A nanobody against a DUF4326 domain

The target was a DUF4326 domain-containing protein from a Caulobacteraceae bacterium.

Target sequence: MHDKTTVVHNKKTPYEIYIGRPSKWGNPFKVGIHGKRGECIELYRDWIHQPKQKELFDAAQKELKGKVLGCWCSPNPCHGDVLKEIVDSL

Starting nanobody, numbered sequentially along the chain: QVQLVESGGGSVQPGGSLRLSCVVSGYISDIIEVGWFRQVPGKGLEWVSGILWFNRRTYYADSVKGRFTISQDNAKNTVYLQMNSLKPEDTAMYYCAADSHEELGEDGYYYWGKGTQVTVSS

Modelled complex:
């Protein structure tokens, strides 16, 4: 078992990498404009898997593997779950 | 960076139609969304419509659904707003705006055009 990538609430748990806005990891899709939370997460998933986002996708696998990721959303579903999937897809 | 140039504004009678254009140039690969906003004198800025660059998915404010259609022509890097069944309350300065991945601020709309006037009156 290798080190597990996890998502925590940035105000409740120490973290190593902040993944919210305005960092490069932030979800550009907005609840209320582009849909509900689940829809915005799916937009993020579709977007980051586009060929044009290959550099960001590769960076996630390189920089986030085994890290504790901080965001505002945990334990609610969020784009951090997508980032974990990208890391785990190796 | 990104530049946005609007055109197509003008005067029209109620029930008429206009098509606005927004030509997008610069670093367009970073664009997340191109959208339209409008401002009526004495009111704040109102979001009207947006189109996502990567998948062309479209979104509309309730006040314009069924009357306005946003679209994108990839070959011309141009976003259109077809405005049908225009009403006097649609009179406003219309602005094209863009949100990019490089600027993920709280509002997300970093780039703005100069605006084009739409006037709907008898």
């Amino acid at each position: 078992m290798h080190d597990k990538t996890t998502v925590v609430h940035n105000k409740k748990t120490p973290y190593e990498i902040y993944i919210g806005r305005p960092s490069k990891w932030g979800n550009p899709f907005k609840v209320g404009i582009h849909g509900k939370r689940g829809e915005c997460i799916e937009l993020y998933r579709d977007w980051i898997h586009q060929p044009k986002q290959k550099e960001l996708f590769d960076a996630a696998q390189k920089e986030l593997k085994g890290k504790v990721l901080g965001c505002w959303c945990s334990p609610n579903p969020c784009h951090g779950d997508v980032l974990k999937e990208i890391v785990d897809s190796l | 960076q990104v530049q946005l140039v609007e055109s197509g504004g003008g005067s029209v009678q109620p029930g008429g139609s206009l098509r606005l254009s927004c030509v997008v140039s610069g670093y367009i690969s970073d664009i997340i969304e191109v959208g339209w906003f409008r401002q009526v004198p004495g009111k704040g800025l109102e979001w009207v419509s947006g189109i996502l660059w990567f998948n062309r998915r479209t979104y509309y404010a309730d006040s314009v659904k069924g009357r306005f259609t946003i679209s994108q022509d990839n070959a011309k890097n141009t976003v259109y707003l077809q405005m049908n069944s225009l009403k006097p309350e649609d009179t406003a300065m219309y602005y094209c705006a863009a949100d990019s991945h490089e600027e993920l601020g709280e509002d997300g709309y970093y780039y703005w055009g100069k605006g084009t006037q739409v006037t709907v009156s008898s």

All structures and effects on binding described here came from computational prediction, not from laboratory measurement.

1. Taken on its own, I32L was predicted to disfavor binding. In the starting design, Ile32 of CDR1 lay against the target's Pro28, Phe29 and Trp47, and with leucine the nanobody could not be placed reliably. The two side chains are equally large and similarly hydrophobic but branch at different carbons, which suggested that this patch was sensitive to shape. Ile32 stayed.

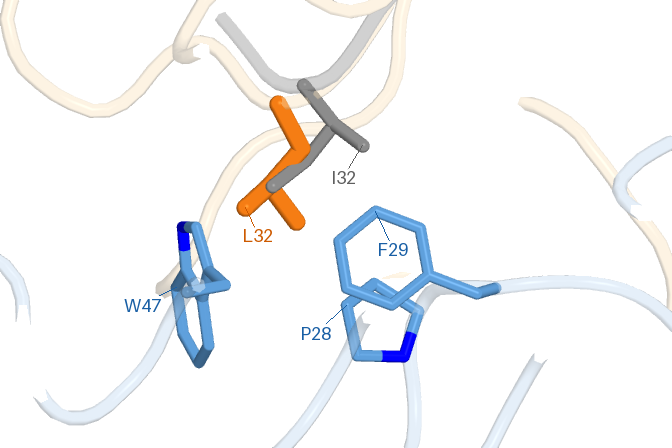
The I32L swap beside target Pro28, Phe29 and Trp47, with the old side chain in gray, the new one in orange and target residues in blue. The close-ups each come from a single predicted structure, whose polar contacts are dashed; the text follows the consensus of the predictions, so the two can differ.

2. The next variant combined L52F, Y59S and D99E, and the prediction was reduced binding. In CDR2, Leu52 had rested against the target's Phe29, His34 and Leu43, and Tyr59 against His34, while Asp99 of CDR3 had formed a salt bridge with target Lys30. No dependable pose emerged, so the loss could not be traced to any one swap, and the starting design remained the running best.

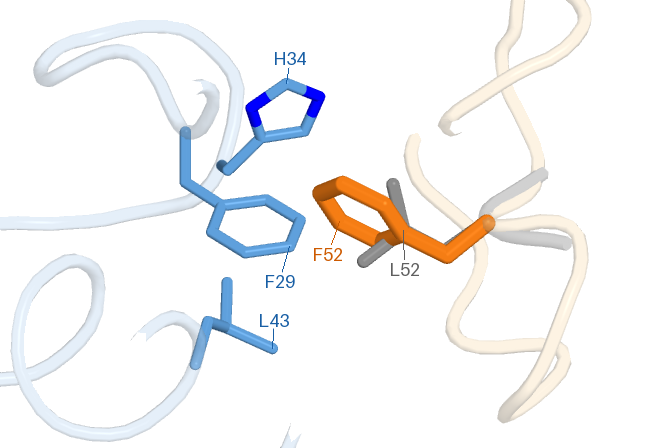
L52F near target Phe29, His34 and Leu43, with the variant laid onto the earlier design's pose.

3. With E103I, G105W and E106P in place in CDR3, predicted binding was far stronger than for the running best. Residue 103 had no persistent contact before or after, Trp105 kept glycine's backbone hydrogen bond to target Arg21, and Pro106 gave up a glancing contact with that arginine. The nanobody's His101 newly leaned against target Lys24. These small shifts hardly explained the gain. Proline may have stiffened the loop, or shedding two negative charges may have helped, but no swap could be credited alone. All three were carried forward.

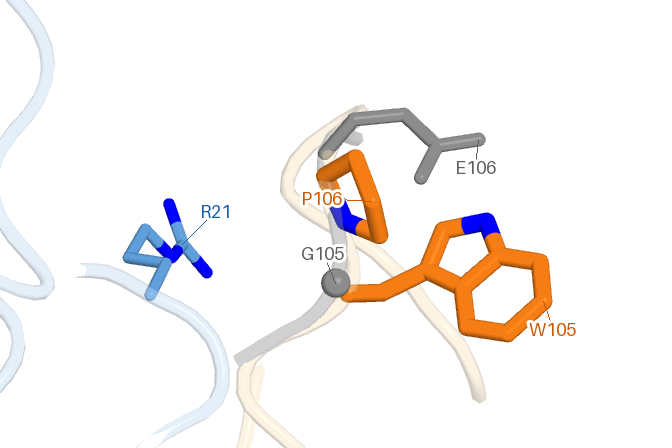
G105W and E106P shown with target Arg21.

4. By itself, W105T appeared to favor binding in the model. The backbone hydrogen bond to target Arg21 disappeared, and threonine only brushed Arg21 and Pro22. Next door, the nanobody's Leu104 left the target's Arg21, Gly26 and Pro28 and met Lys24. Evidently neither the large indole nor that hydrogen bond was essential, and the smaller residue may have let the loop settle more comfortably. This variant became the running best.

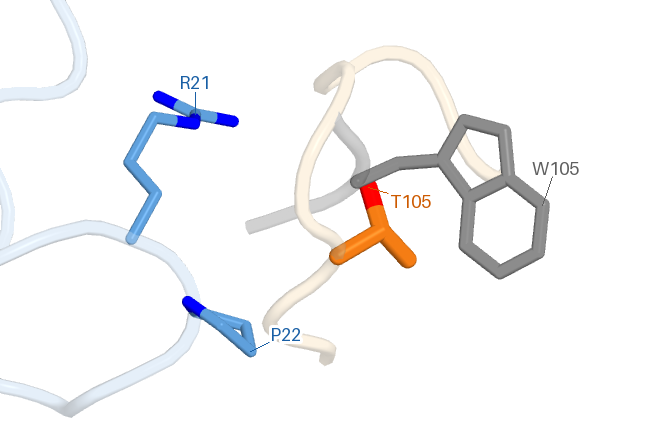
W105T beside target Arg21 and Pro22.

5. For H101W, the predicted call was a large drop in binding. His101 in CDR3 had hydrogen-bonded to the backbone of target Lys24 while nestling against Lys24, Trp47 and Leu56. Tryptophan kept the Trp47 and Leu56 contacts but lost hold of Lys24. The nanobody's Leu104 also came away from Lys24, and its Ile32 from target Trp47. The site probably needed a compact ring with a well-placed polar nitrogen, so extra hydrophobic surface was a poor trade. Histidine was retained.

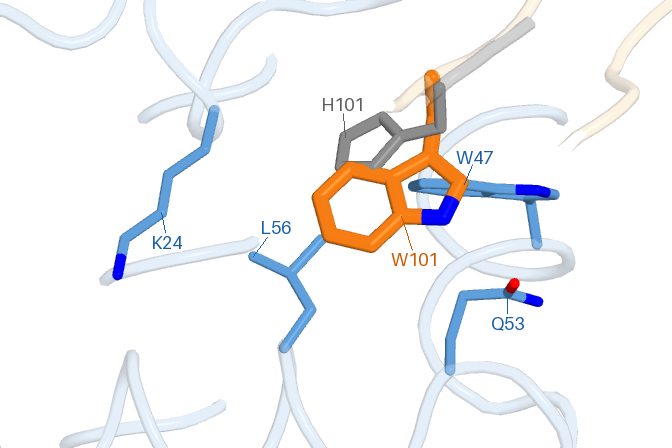
H101W among target Lys24, Trp47, Gln53 and Leu56.

6. With L52F as the only swap, modelled binding was much weaker than for the running best. Leu52 had been seated against the target's Phe29 and Leu43, and phenylalanine left the complex without a trustworthy pose. A broad, rigid ring was presumably too much for a space that suited leucine. This swap could also have been enough to account for the loss in variant 2, and it was dropped.

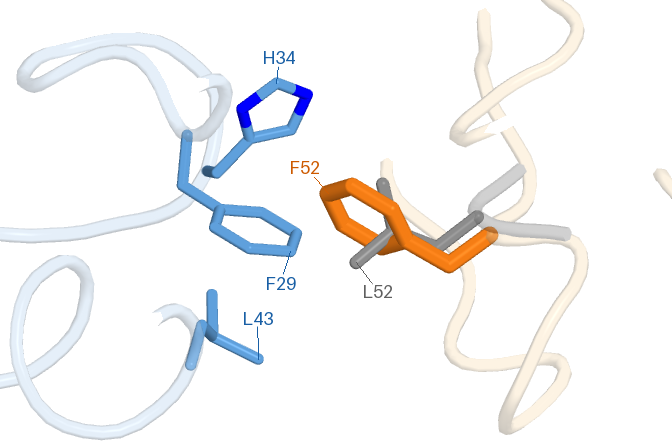
L52F with target Phe29, His34 and Leu43.

7. Taken alone, D99E appeared binding-neutral in the prediction. Glutamate preserved the salt bridge to target Lys30 and, being a methylene longer, reached Arg21 as well. Meanwhile the nanobody's Leu104 exchanged target Lys24 for Gly26. Either acid seemed to serve, and the added ion pair brought no net benefit, perhaps because its gain was offset by the loop's adjustment. The running best kept Asp99.

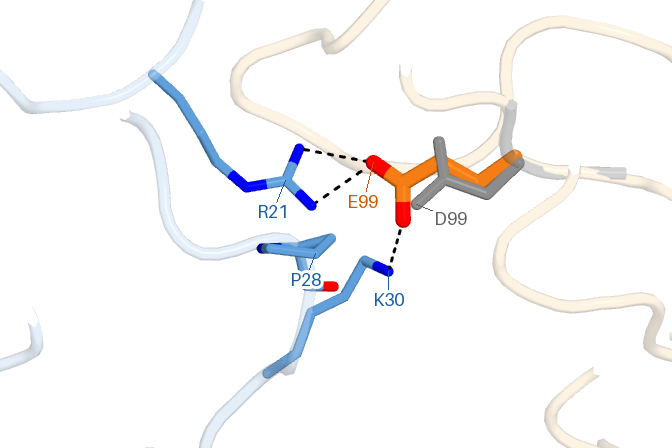
D99E near target Arg21, Pro28 and Lys30.

8. For I32V, D99S and L104F together, the prediction was reduced binding. Val32 still reached the target's Pro28, Phe29 and Trp47, but Ser99 lost the salt bridge to Lys30, and Phe104 lay against Arg21 and Pro22 where leucine had met Pro22 and Lys24. The nanobody's Arg57 settled against target Leu43, while its framework Trp47 parted from target Ile33. The missing charge was a plausible cause, though the swaps could not be separated. None was kept.

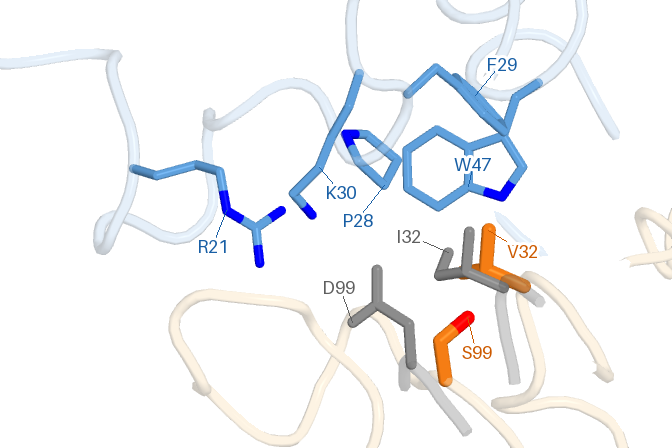
I32V and D99S with target Arg21, Pro28, Phe29, Lys30 and Trp47.

9. With D107W in place, binding was expected to be stronger than for the running best. This CDR3 position only grazed the target's Arg21 and Lys30, whether as aspartate or as tryptophan, so the contacts did not explain the improvement. The indole may have supported the loop's conformation. Notably, an acid near these basic residues was not automatically the better choice. The swap joined the running best.

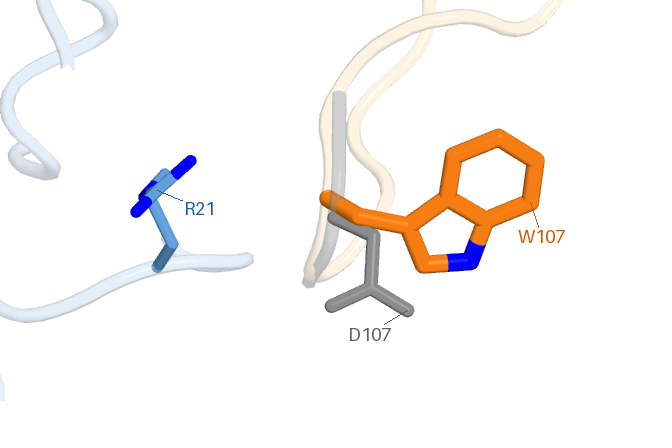
D107W beside target Arg21.

10. On its own, R57N was predicted to disfavor binding strongly. Both arginine and asparagine at this CDR2 position made only marginal contact with target Leu43, and the one other change was that the nanobody's Leu104 moved from target Lys24 to Gly26. That was little to account for so large a loss. Arginine's length or charge may have mattered indirectly, and it stayed.

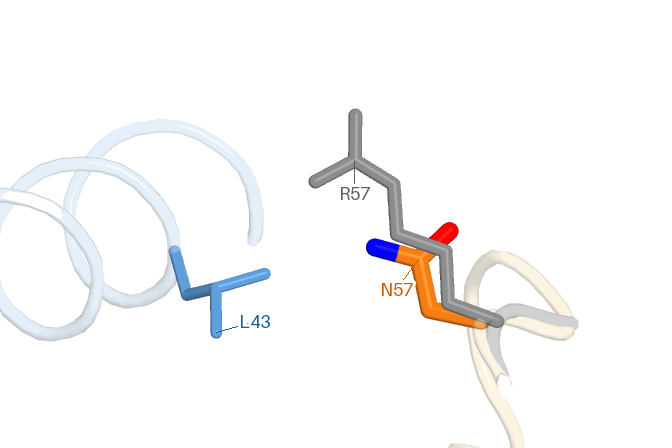
R57N next to target Leu43.

11. The computed call on Y59A was sharply reduced binding. Tyr59 had lain against target His34, and once it was cut back to a methyl group the model found no convincing placement for the nanobody. Alanine could offer neither the reach nor the flat face of the ring, which probably made this modest-looking contact an important support. Tyrosine was kept.

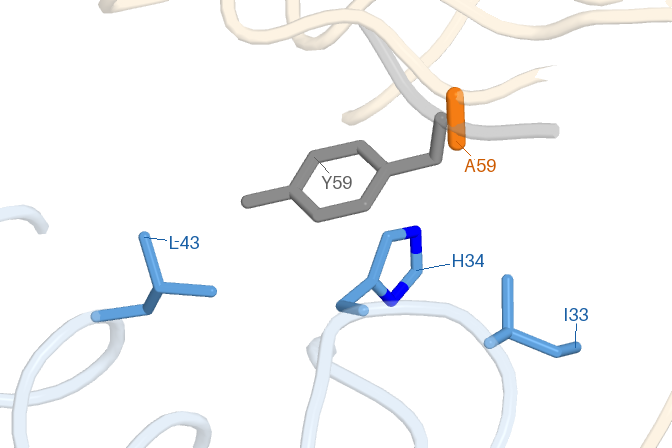
Y59A near target Ile33, His34 and Leu43.

12. With I32T in place, predicted binding fell far below that of the running best. Threonine stayed against the target's Pro28 and Trp47 but lost Phe29. Elsewhere on the nanobody, His101 and Leu104 stopped packing against target Lys24, Leu104 shifted to Arg21 and Gly26, and Glu33 gained a salt bridge with Lys30 that did not rescue the variant. Threonine branches like isoleucine but is shorter and carries a hydroxyl, likely a poor match for this nonpolar patch. The swap was discarded.

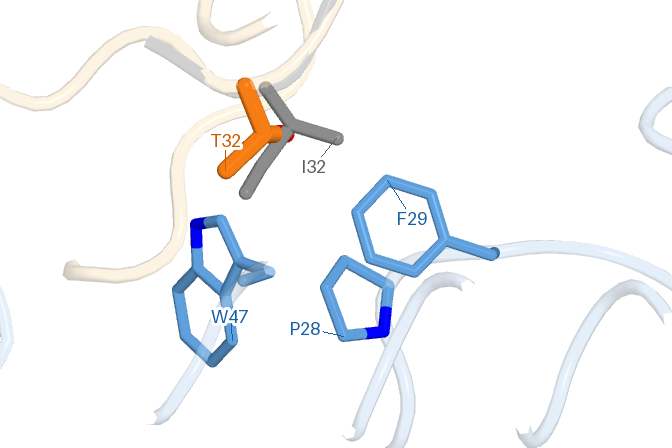
I32T against target Pro28, Phe29 and Trp47.

13. Considered alone, N55Q appeared to weaken binding greatly in the model. Asn55 in CDR2 had made just a passing contact with target Leu43, yet glutamine left the pose uncertain. So light a contact did not explain the result. Asparagine often stabilizes tight turns, and the longer amide may have disturbed the loop that presented the nanobody's Leu52 and Phe54. Asn55 remained.

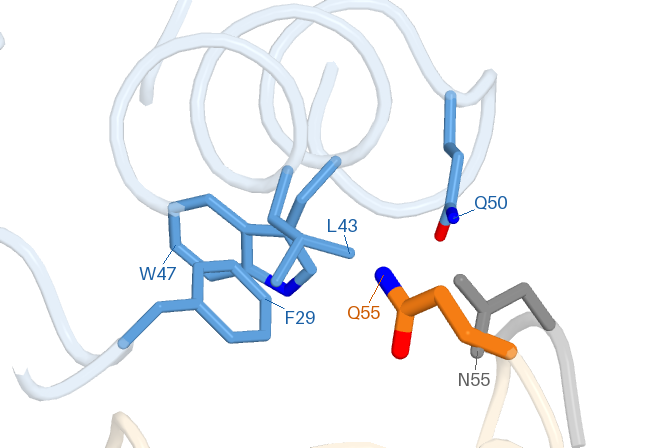
N55Q near target Phe29, Leu43, Trp47 and Gln50.

14. For D99Y, the prediction was a steep reduction in binding. Tyrosine gave up the salt bridge to target Lys30 and instead lay against Pro28, hydrogen-bonding to its backbone. The nanobody's Leu104 lost both Pro22 and Lys24 of the target. Since glutamate had been tolerated and serine had belonged to a weaker variant, the simplest reading was that this position needed a negative charge, although tyrosine's bulk may also have displaced the loop. Aspartate stayed.

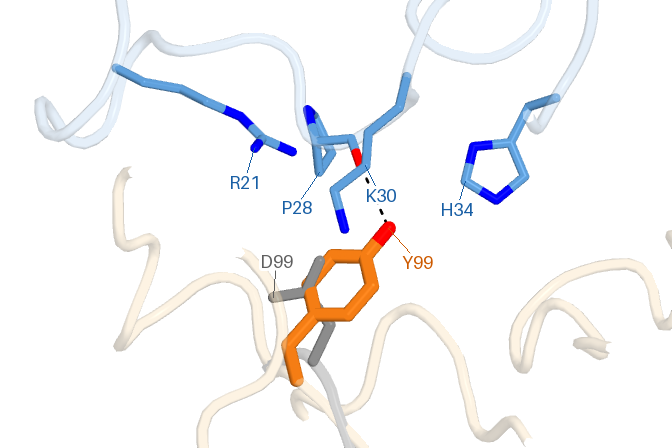
D99Y among target Arg21, Pro28, Lys30 and His34.

15. With F54Y, Y59S and Y109M in place, computed binding was far weaker than for the running best, and no reliable pose was found. Phe54 in CDR2 had spanned the target's Phe29, Leu43, Asp46, Trp47 and Gln50, while Tyr59 had met His34 and Tyr109 in CDR3 had met Lys30. Given the alanine result, losing the ring at 59 was a likely contributor, but the effect of adding a hydroxyl at 54 could not be isolated. All three were set aside.

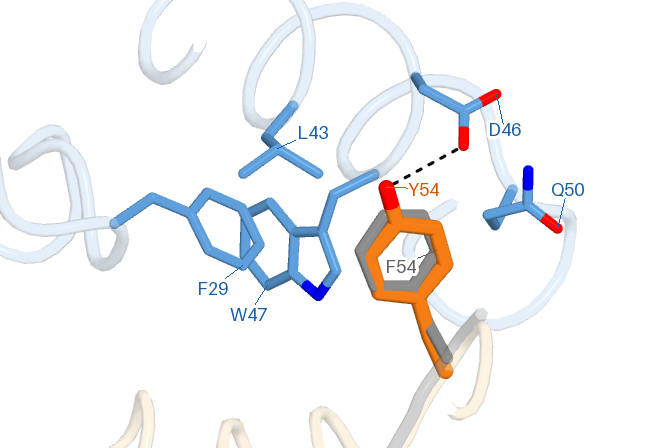
F54Y with target Phe29, Leu43, Asp46, Trp47 and Gln50.

16. As a single swap, I32N was predicted to disfavor binding heavily. It put a polar amide where isoleucine had met the target's Pro28, Phe29 and Trp47, and the complex no longer had a well-defined pose. Burying an amide among these rings would be costly without hydrogen-bonding partners. Together with the leucine and threonine results, this suggested that both shape and hydrophobicity mattered, and Ile32 was retained.

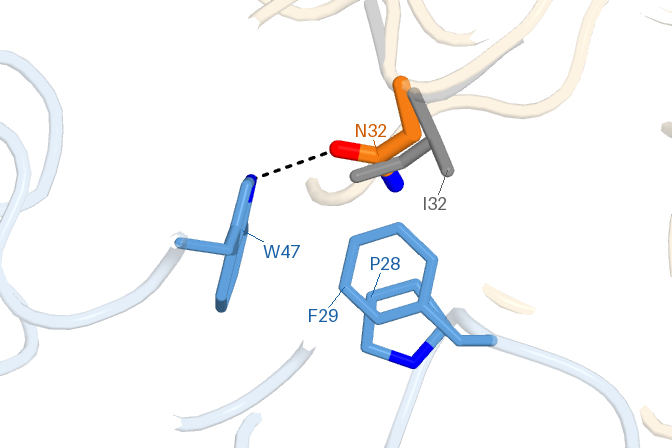
I32N beside target Pro28, Phe29 and Trp47.

17. The predicted call on Y109M, this time alone, was a large loss of binding. Tyr109 had rested against target Lys30, whereas methionine made no lasting contact. The nanobody's framework Trp47 also lost target Ile33, and its Leu104 slid from target Pro22 and Lys24 to Gly26 and Pro28. An aromatic face can support a lysine's aliphatic stem and interact with its charge, which a flexible thioether probably could not match. Tyr109 was kept.

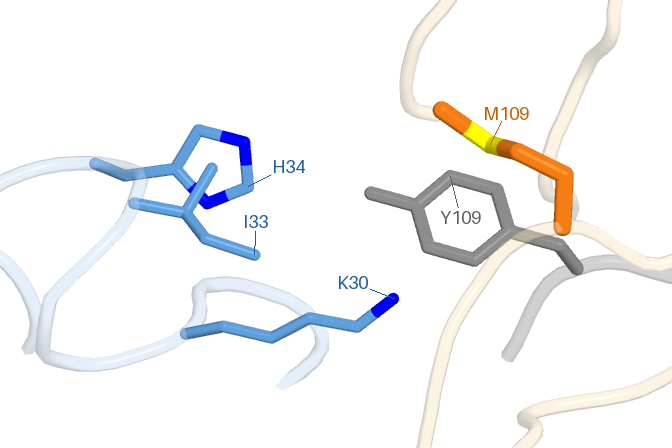
Y109M near target Lys30, Ile33 and His34.

18. With L104A in place, modelled binding was much weaker than for the running best. Leucine had covered the target's Pro22 and Lys24, and alanine held no consistent contact. The nanobody's Ile103 picked up target Glu55 and Leu56, and its Trp107 picked up Pro22, but its Ile32 lost target Phe29 and its Leu52 lost His34. Leu104 had changed partners from variant to variant, yet its bulk apparently helped seat the whole interface. The swap was not adopted.

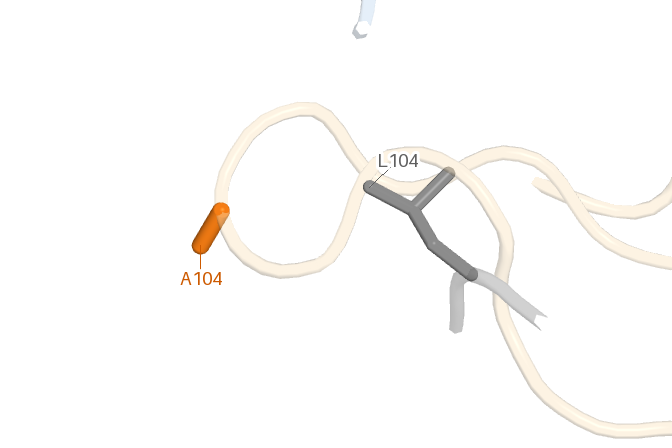
L104A with the old binder laid onto the new pose, where no target residue is close enough to be drawn.

The best design overall was variant 9, which differed from the start by E103I, G105T, E106P and D107W, all in CDR3. It was predicted to bind far better than the starting nanobody, with a confidently modelled interface.

Final sequence: QVQLVESGGGSVQPGGSLRLSCVVSGYISDIIEVGWFRQVPGKGLEWVSGILWFNRRTYYADSVKGRFTISQDNAKNTVYLQMNSLKPEDTAMYYCAADSHEILTPWGYYYWGKGTQVTVSS

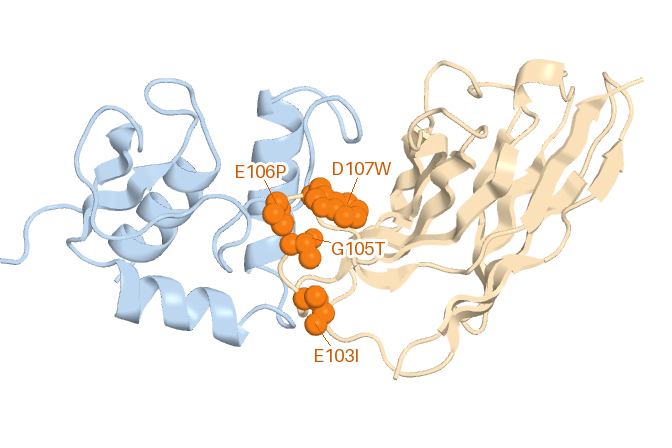
The whole final complex, with the target in pale blue, the nanobody in pale orange and the side chains that differ from the start as orange spheres.

For this target, the predictions favored closely fitted hydrophobic side chains on the surface formed by its Pro28, Phe29, Leu43 and Trp47. The nanobody supplied these through Ile32, Leu52 and Phe54, although position 54 was never varied alone. Around them, the predictions favored a compact histidine at 101 to reach the backbone of target Lys24, an acid at 99 and an aromatic ring at 109 for target Lys30, a tyrosine at 59 for target His34, and a leucine at 104 for target Pro22 and Lys24. The final model also showed the nanobody's Asp30 and Glu33 hydrogen-bonding to target Gln53 and His34 respectively, and its framework Trp47 against target Ile33, but these positions went untested.

The predicted gains came from the lightly contacting stretch of CDR3, where threonine was preferred to tryptophan at 105, tryptophan to aspartate at 107, and Ile103 and Pro106 arrived as part of a favorable group. The models argued against polar or differently branched residues at 32, larger rings at 52 and 101, loss of the charge at 99, and smaller replacements at 59, 104 and 109. They also favored leaving Asn55 and Arg57 alone, however little those residues seemed to touch the target.